Residue replacements in a minibinder for archaeal 30S ribosomal protein S8

The target is 30S ribosomal protein S8 from Archaea, and the binder is a small designed protein.

Target sequence: MAVDILADALNKIKLYDRNGKRECSVKYSKLLENVLIQLRDHGYVESVEKVEDGKGGRLEVKLKGAIKELAVIKPNKPVKKHEWYTIEAMYLPAIGYGRLIVTTPKGVITNEEAREQKLGGRLIAYVF

Starting binder, the first reference: DPEDEEEERAIEEHFERLSKYISPEQLIERMEAGAEYYKREGDDYMYEKVKERAEEAKKELASQ

Modelled complex:
Amino acid sequence: MAVDILADALNKIKLYDRNGKRECSVKYSKLLENVLIQLRDHGYVESVEKVEDGKGGRLEVKLKGAIKELAVIKPNKPVKKHEWYTIEAMYLPAIGYGRLIVTTPKGVITNEEAREQKLGGRLIAYVF
Amino acid sequence: DPEDEEEERAIEEHFERLSKYISPEQLIERMEAGAEYYKREGDDYMYEKVKERAEEAKKELASQ
């Protein structure tokens, strides 16, 4: 029995974006909101808005066709602060192409930000 | 172990996705980077699985 709200949401967003849809609605969770904010800030989606629906909320995502791949990384692998280049090589197609979304003591950020701030963390997802 | 099986499936699915975007030589490099990560983490099971996958890919490439 595996209900994975994050994985389901990210897969829906990827499929909608690939099919040329302009908008995608997914169930709200705080982790998902934080991941989508990083996607927005790095140009993979246009906007993210939380909408109250009396059932825990939803996130309305405006899409821009910028996603080739978007997937949850299972398990949420730990990464030490000096291992970012190795883990990036594992998941991303080229240096500087794509992002890892990670949790850190400073919150949900990208691999580039974590490397710059000398933080380790746990992998959540990749996008490219 | 269910967690090991899930991780093994997830990493194989990831390499399959990457294969659509990079050359076989580049994919092998990603597999070796993954093996290095697992070795540093002390995860001998996943290290061996990813290492085996990389060697299989090298043999396939060499037979071209």
């Amino acid at each position: 029995m595996a209900v994975d709200i994050l994985a389901d949401a990210l897969n829906k967003i990827k499929l909608y974006d690939r099919n040329g849809k302009r908008e995608c609605s997914v169930k709200y969770s705080k982790l998902l909101e934080n991941v989508l904010i990083q996607l927005r800030d790095h140009g993979y989606v246009e906007s993210v808005e939380k909408v109250e629906d009396g059932k825990g909320g939803r996130l309305e995502v405006k899409l821009k066709g910028a996603i080739k791949e978007l997937a949850v990384i299972k398990p949420n692998k730990p990464v030490k602060k000096h291992e970012w280049y190795t883990i990036e090589a594992m998941y991303l197609p080229a240096i500087g192409y794509g992002r890892l979304i990670v949790t850190t003591p400073k919150g949900v950020i990208t691999n580039e930000e974590a490397r710059e701030q000398k933080l380790g963390g746990r992998l959540i997802a990749y996008v490219f | 172990d269910p967690e090991d099986e899930e991780e093994e499936r997830a990493i194989e699915e990831h390499f399959e996705r990457l294969s659509k975007y990079i050359s076989p030589e580049q994919l092998i490099e990603r597999m070796e980077a993954g093996a290095e990560y697992y070795k540093r983490e002390g995860d001998d099971y996943m290290y061996e699985k990813v290492k085996e996958r990389a060697e299989e890919a090298k043999k396939e490439l060499a037979s071209q």

Everything that follows is computed, not measured: the structures are modelled, and the outcomes are predictions of binding drawn from a model's own score for the interface.

The first design carries p.Glu6Asp and p.Leu18Asn, both in the binder's first helix, and compared with the reference it is predicted to reduce affinity for the target by a wide margin. In the reference, Leu18 packs against the target's Pro93 and Phe128, while Glu6 has no steady contact. The model finds no trustworthy placement for the new design, so its contacts cannot be read. Asparagine is polar where leucine met two apolar residues, which probably hurts, though the pair is not separated. The reference stands.

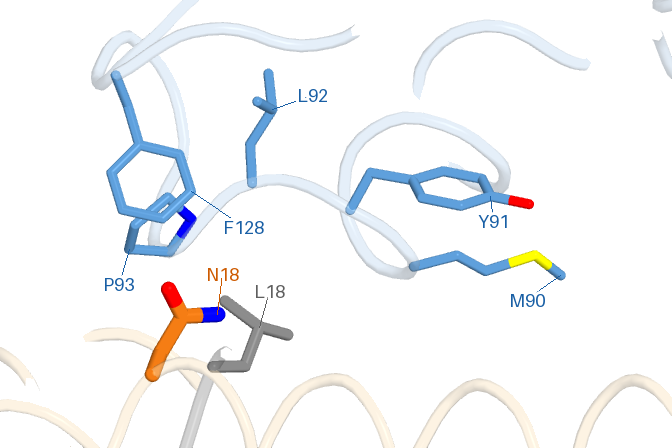
Binder p.Leu18Asn beside the target's Met90, Tyr91, Leu92, Pro93 and Phe128, with the old side chain in gray, the new one in orange and the target's residues in blue. In every panel, a dashed line is a polar contact in that particular model; the text follows the consensus of the predictions, so the two can differ.

The second design combines p.Arg17Lys in the first helix with p.Glu55Ala in the third. Per the model, binding relative to the reference moves upward, and this design becomes the new reference. Arg17 packs on the target's Glu69, lies near the like-charged Lys14 and hydrogen-bonds to Tyr126. Lys17 keeps the first two features and loses the hydrogen bond. Residue 55 has no steady target contact before or after. Elsewhere, the binder's His14 gains a hydrogen bond to the backbone of the target's Tyr91, while Tyr38 loses one to Lys77. These mixed changes do not explain the gain, nor show which replacement brings it.

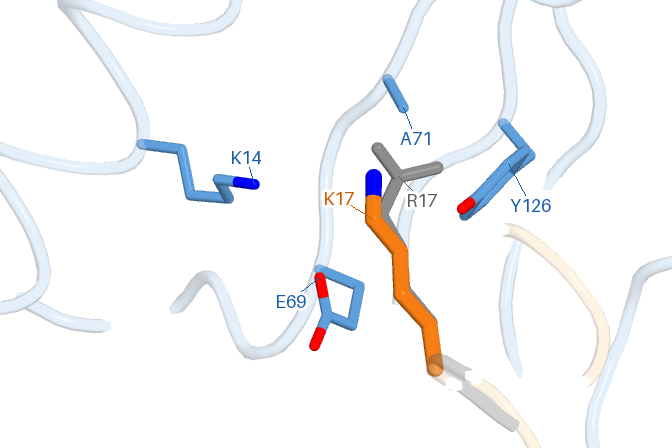
Binder p.Arg17Lys beside the target's Lys14, Glu69, Ala71 and Tyr126.

The third design has one replacement, p.Arg30Lys, in the second helix: likely a better binder than the reference, by the model's estimate, and it is carried forward. Both side chains hydrogen-bond to the backbone of the target's Ala89, Leu92 and Pro93. What differs is the packing, which passes from Ala89 to Pro93. Lysine keeps the positive charge and the hydrogen bonds, so the exchange is a mild one. The contacts alone do not say why it should be an improvement, but here the credit belongs to a single replacement.

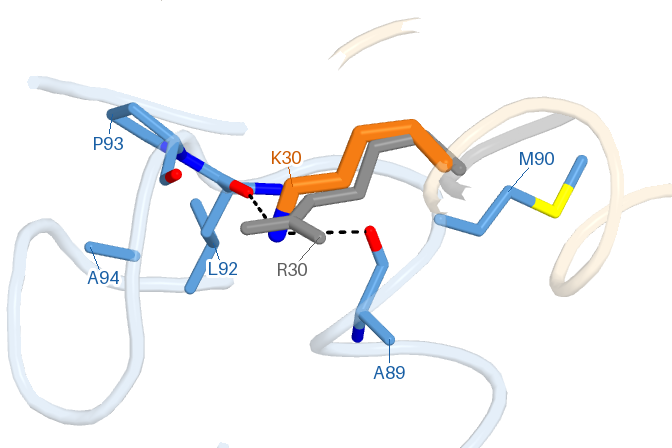
Binder p.Arg30Lys beside the target's Ala89, Met90, Leu92, Pro93 and Ala94.

The fourth design tests p.Gly34Thr, also in the second helix. Predicted affinity for the target, with the reference as the standard, decreases sharply, and the reference is kept. Gly34 only grazes the target's Met90, whereas Thr34 packs against it. That new contact comes with losses: the binder's Ile11 no longer packs on Met90 and Tyr91, and Lys30 gives up its hydrogen bond to the backbone of Pro93. A likely reading is that the added bulk at 34 disturbs neighboring contacts worth more than the one it makes.

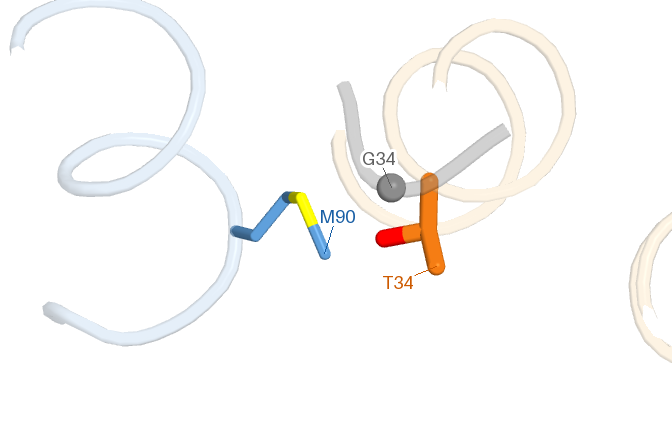
Binder p.Gly34Thr beside the target's Met90.

The fifth design joins p.Ile11Lys in the first helix to p.Glu41Ala in the second. Our calculations indicated that the pair strongly disfavored complex formation with the target, so the reference does not change. Ile11 packs on the target's Met90 and Tyr91; Glu41 sits near Glu83, a residue of like charge. The model settles on no reliable pose for the new design. Placing a charged lysine where an apolar side chain was packed is the likelier source of harm, but the effect of p.Glu41Ala remains unknown.

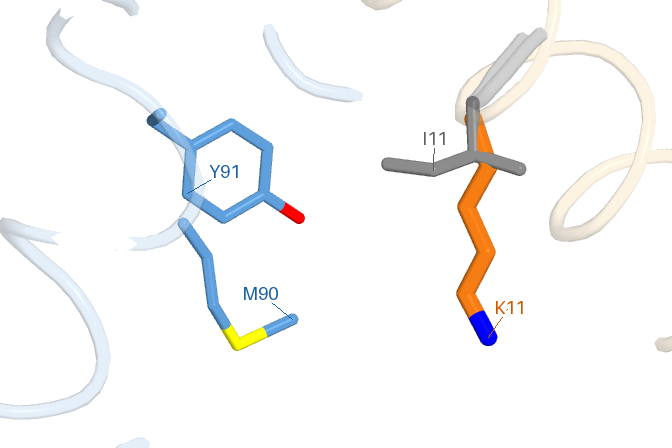
Binder p.Ile11Lys beside the target's Met90 and Tyr91.

The sixth design pairs p.Gly34Thr with p.Glu41Lys, both in the second helix. It should bind the target far less avidly than the reference, according to the model, and is set aside. Thr34 again packs on the target's Met90, and Lys41 forms a salt bridge with Glu83, where Glu41 had faced a like charge. Yet the binder's Ile11 loses its packing on Met90 and Tyr91, and Ala33 loses its packing on Ala89. The loss fits the earlier result for threonine alone; the new salt bridge evidently does not make up for it.

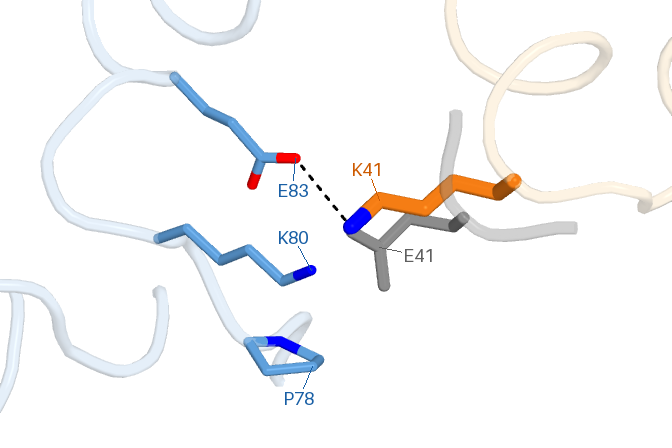
Binder p.Glu41Lys beside the target's Pro78, Lys80 and Glu83.

The seventh design carries p.His14Tyr in the first helix and p.Tyr38Ala in the second. Compared with the reference, it is predicted to reduce affinity for the target greatly, and the reference remains. His14 hydrogen-bonds to the backbone of the target's Met90 and Tyr91 and to Tyr126, and packs on Tyr91 and Tyr126. Tyr38 packs on Lys77 and Met90. No dependable pose emerges for the new design. Alanine removes the aromatic ring at 38, and tyrosine is larger than histidine at 14; either change could contribute, and the pair cannot be divided.

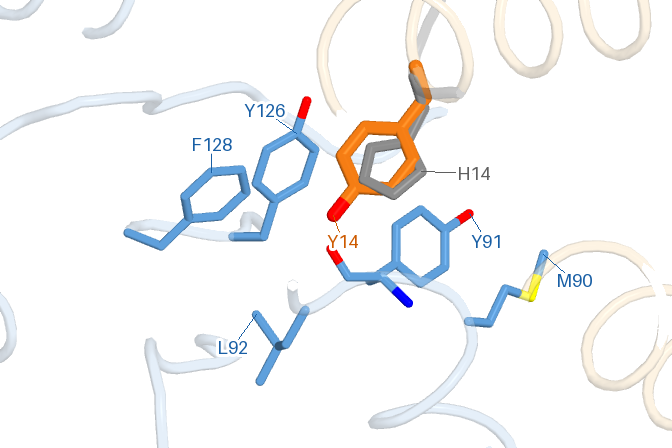
Binder p.His14Tyr, laid onto the earlier design's pose, beside the target's Met90, Tyr91, Leu92, Tyr126 and Phe128.

The eighth design replaces two tyrosines, p.Tyr21Phe in the first helix and p.Tyr37Lys in the second. Per the model, binding relative to the reference moves steeply downward, and the replacements are not kept. Tyr21 packs on the target's Lys68, Glu69 and Phe128 and hydrogen-bonds to Glu69. Tyr37 packs on Lys77, Ile87 and Met90 and hydrogen-bonds to the backbone of Pro78. The new pose is too uncertain to interpret. Phenylalanine lacks the hydroxyl group, and lysine brings a positive charge close to the target's Lys77, so both are plausible causes.

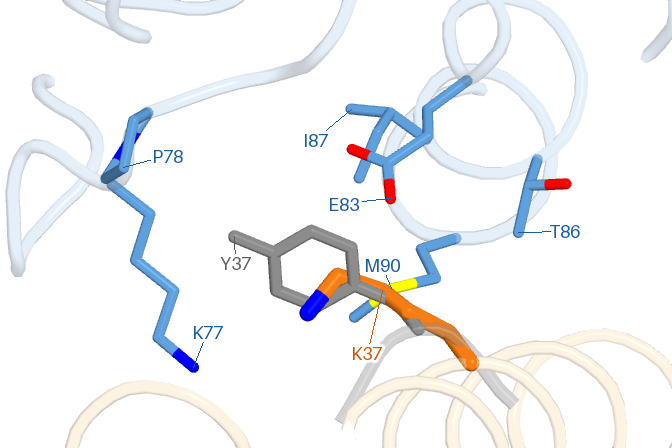
Binder p.Tyr37Lys beside the target's Lys77, Pro78, Glu83, Thr86, Ile87 and Met90.

The ninth design has p.Lys30Arg and p.Glu41Lys in the second helix: likely a much poorer binder than the reference, in the model's view, and it is not carried forward. Arg30 keeps the hydrogen bonds to the backbone of the target's Ala89, Leu92 and Pro93, but its packing returns from Pro93 to Ala89. Lys41 pairs with Glu83. The binder's Glu36 loses its packing on Thr86. The result agrees with the earlier preference for lysine at 30, although this pair alone cannot apportion the loss.

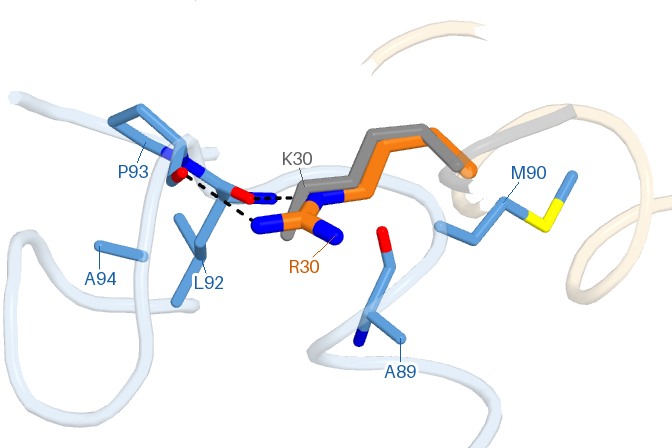
Binder p.Lys30Arg beside the target's Ala89, Met90, Leu92, Pro93 and Ala94.

The tenth design alters two neighbors in the first helix, p.Ile11Ala and p.His14Ile. Predicted affinity for the target, measured against the reference, decreases heavily, and the reference holds. Ile11 supplies packing on the target's Met90 and Tyr91; His14 supplies hydrogen bonds to their backbone and to Tyr126, as well as packing on both tyrosines. The model offers no firm pose for the replacements. Alanine is smaller than isoleucine, and isoleucine has no polar group to replace histidine's, so lost packing and lost hydrogen bonding may both matter.

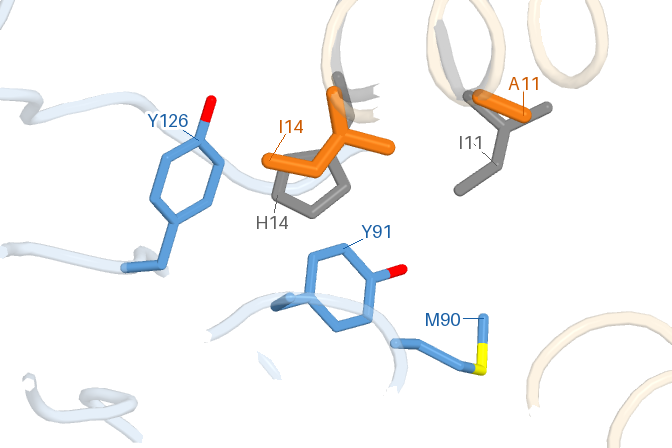
Binder p.Ile11Ala and p.His14Ile beside the target's Met90, Tyr91 and Tyr126.

The eleventh design isolates p.Glu41Lys. Our calculations indicated that it disfavored complex formation with the target, a plain loss, and glutamate is retained. Lys41 again exchanges a like-charge approach to the target's Glu83 for a salt bridge. Meanwhile the binder's Glu36 loses its packing on Thr86, and Tyr37 its hydrogen bond to the backbone of Pro78. The target's Lys77 and Lys80 are also in this region, which may make a positive charge less welcome than one salt bridge suggests. The same replacement joined to p.Lys30Arg fares worse still, which suggests that arginine at 30 adds to the loss.

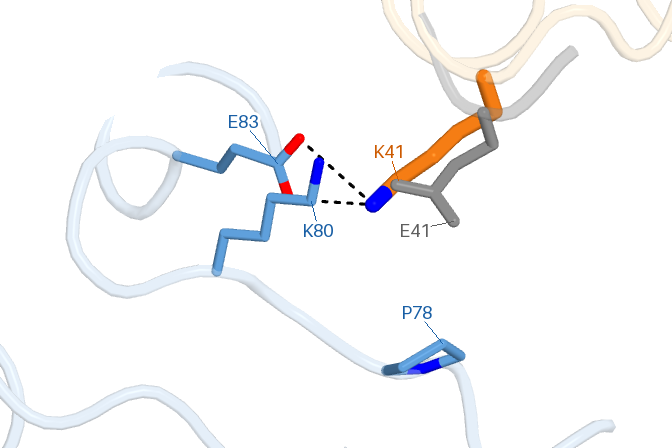
Binder p.Glu41Lys, as a single replacement, beside the target's Pro78, Lys80 and Glu83.

The twelfth design combines p.Glu7Ile in the first helix with p.Lys30Tyr in the second. It should bind the target far less avidly than the reference, by prediction, and is dropped. Glu7 packs on the target's Pro75 and forms a salt bridge with Lys77; Lys30 hydrogen-bonds to the backbone of Ala89, Leu92 and Pro93 and packs on Pro93. The model cannot place the new design with confidence. Both replacements remove a charged side chain that is in use, a likely reason for the loss, though their shares are unknown.

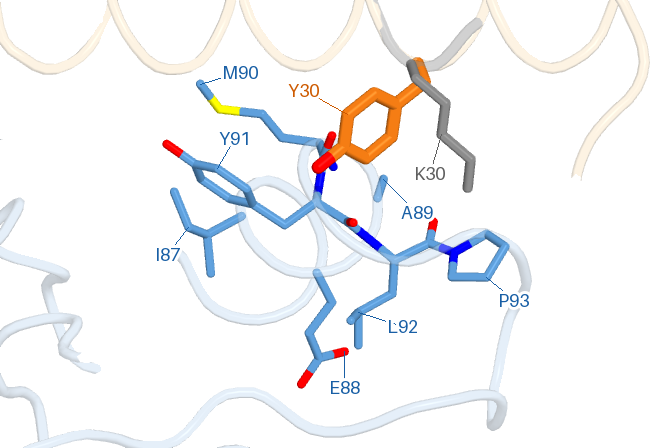
Binder p.Lys30Tyr, laid onto the earlier design's pose, beside the target's Ile87, Glu88, Ala89, Met90, Tyr91, Leu92 and Pro93.

The thirteenth design carries p.Phe15Leu in the first helix and p.Gly34Arg in the second. Compared with the reference, it is predicted to reduce affinity for the target severely, and the reference stays in place. Phe15 and Gly34 each have only a marginal contact with the target's Met90. Leu15 has none that is steady, while Arg34 packs on Met90 and hydrogen-bonds to its backbone. In exchange, the binder's Ile11 loses its packing on Met90 and Tyr91, and His14 its hydrogen bond to the backbone of Met90. Bulk at 34 again accompanies the loss of Ile11's contacts, but p.Phe15Leu may share the blame.

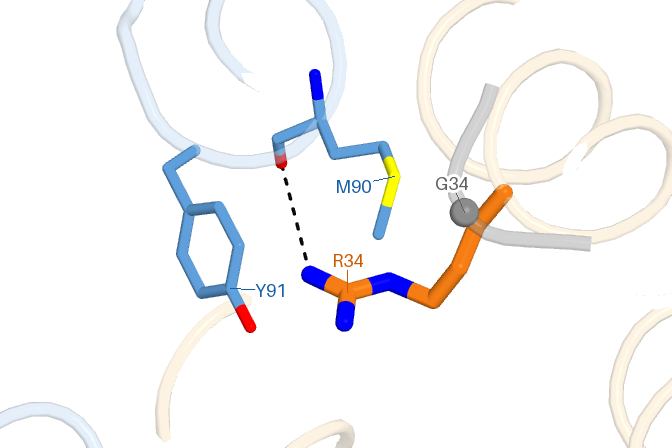
Binder p.Gly34Arg beside the target's Met90 and Tyr91.

The fourteenth design restores both original arginines, with p.Lys17Arg and p.Lys30Arg. Per the model, binding relative to the reference moves far downward, and the lysines are kept. Arg17 regains its hydrogen bond to the target's Tyr126, and Arg30 packs on Ala89 in place of Pro93. The binder's His14 loses its hydrogen bond to the backbone of Tyr91, and Glu36 its packing on Thr86. The recovered hydrogen bond is evidently not enough. Lysine at 30 is already favored on its own; the separate effect at 17 is still open.

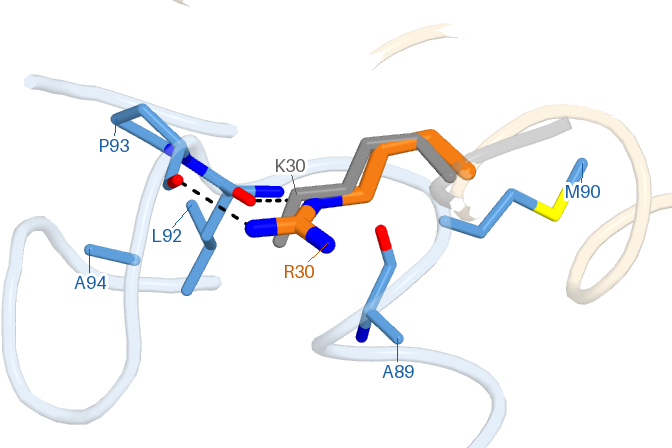
Binder p.Lys30Arg, made together with p.Lys17Arg, beside the target's Ala89, Met90, Leu92, Pro93 and Ala94.

The fifteenth design has p.Ile22Val, in the loop after the first helix, and p.Glu25Lys, in the second helix: likely a better binder than the reference, the model suggests, and it becomes the new reference. Ile22 and Val22 both pack on the target's Pro93, so the slightly smaller side chain preserves the apolar contact. Residue 25 has no steady target contact as either glutamate or lysine. The listed contacts therefore do not account for the gain, and neither replacement can claim it alone.

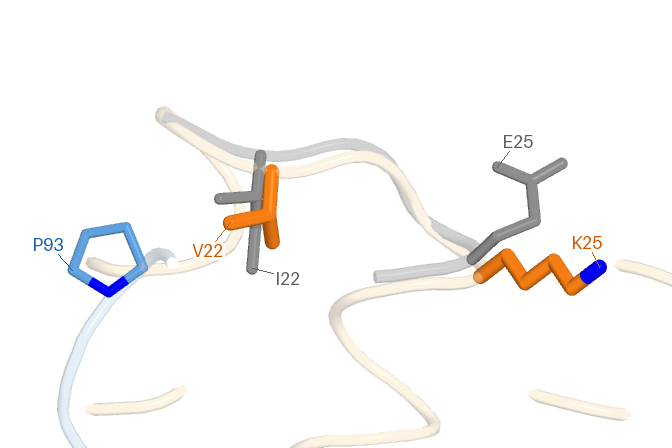
Binder p.Ile22Val and p.Glu25Lys beside the target's Pro93.

The sixteenth design returns to p.Gly34Thr with p.Glu41Lys, now on the new reference. Predicted affinity for the target, against that reference, decreases by a large margin, and neither replacement is adopted. Here Glu41 begins with a salt bridge to the target's Lys80 as well as its like-charged neighbor Glu83; Lys41 pairs with Glu83 instead. Thr34 packs on Met90, but the pose shifts, and the binder loses Ile11's packing on Met90, Ala33's on Ala89 and Glu36's on Thr86. As before, the gains at the two altered positions do not offset losses around them.

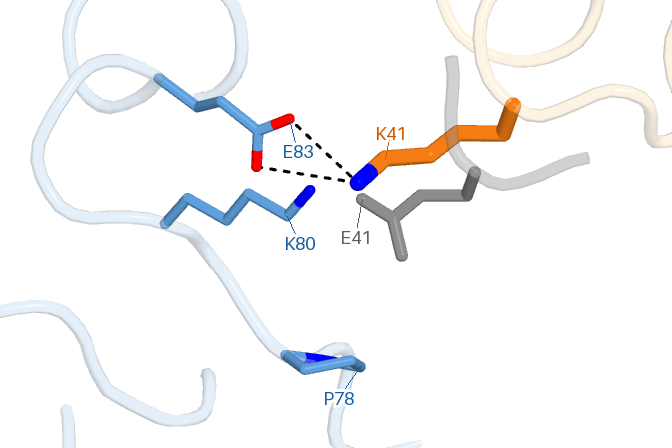
Binder p.Glu41Lys, on the later reference, beside the target's Pro78, Lys80 and Glu83.

The best design overall is therefore the fifteenth, with p.Arg17Lys, p.Ile22Val, p.Glu25Lys, p.Arg30Lys and p.Glu55Ala relative to the start. It is predicted to bind far better than the starting binder, and its modelled interface is confident.

Final binder sequence: DPEDEEEERAIEEHFEKLSKYVSPKQLIEKMEAGAEYYKREGDDYMYEKVKERAAEAKKELASQ

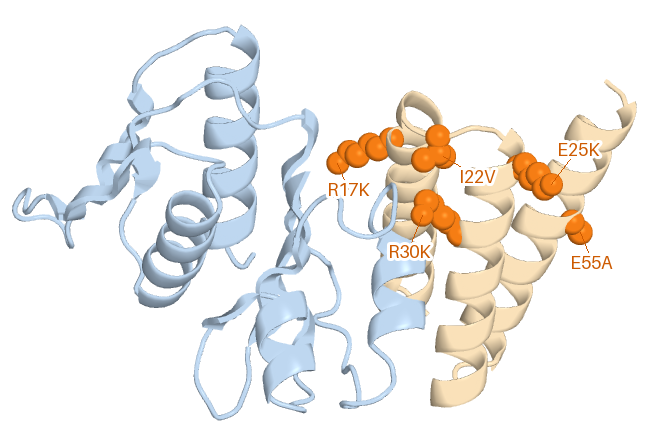
The whole final complex, with the target in pale blue, the binder in pale orange and the side chains that differ from the start as orange spheres.

Taken together, the predictions favor a binder that meets this target with two helices. In the first, position 11 calls for an apolar side chain of isoleucine's size against the target's Met90 and Tyr91, and position 18 for leucine against Pro93 and Phe128. His14 and Tyr21 combine packing with hydrogen bonds, and Glu7 answers the charge of Lys77. These positions were tested only in pairs, so their individual weights remain uncertain. In the loop, a small apolar residue at 22 suits Pro93.

In the second helix, lysine at 30 is the best-supported choice, reaching the backbone of Ala89, Leu92 and Pro93. Tyr37 and Tyr38 offer aromatic packing around Lys77 and Met90, though they too were changed only alongside other residues. Position 34 is best left as glycine: threonine alone is predicted to be costly, and arginine fares poorly in company. Glutamate at 41 is preferred to lysine, even though lysine can pair with Glu83. The predictions thus advise against polar or charged replacements in the apolar contacts, bulk at 34, and judging a new contact without counting what is lost around it.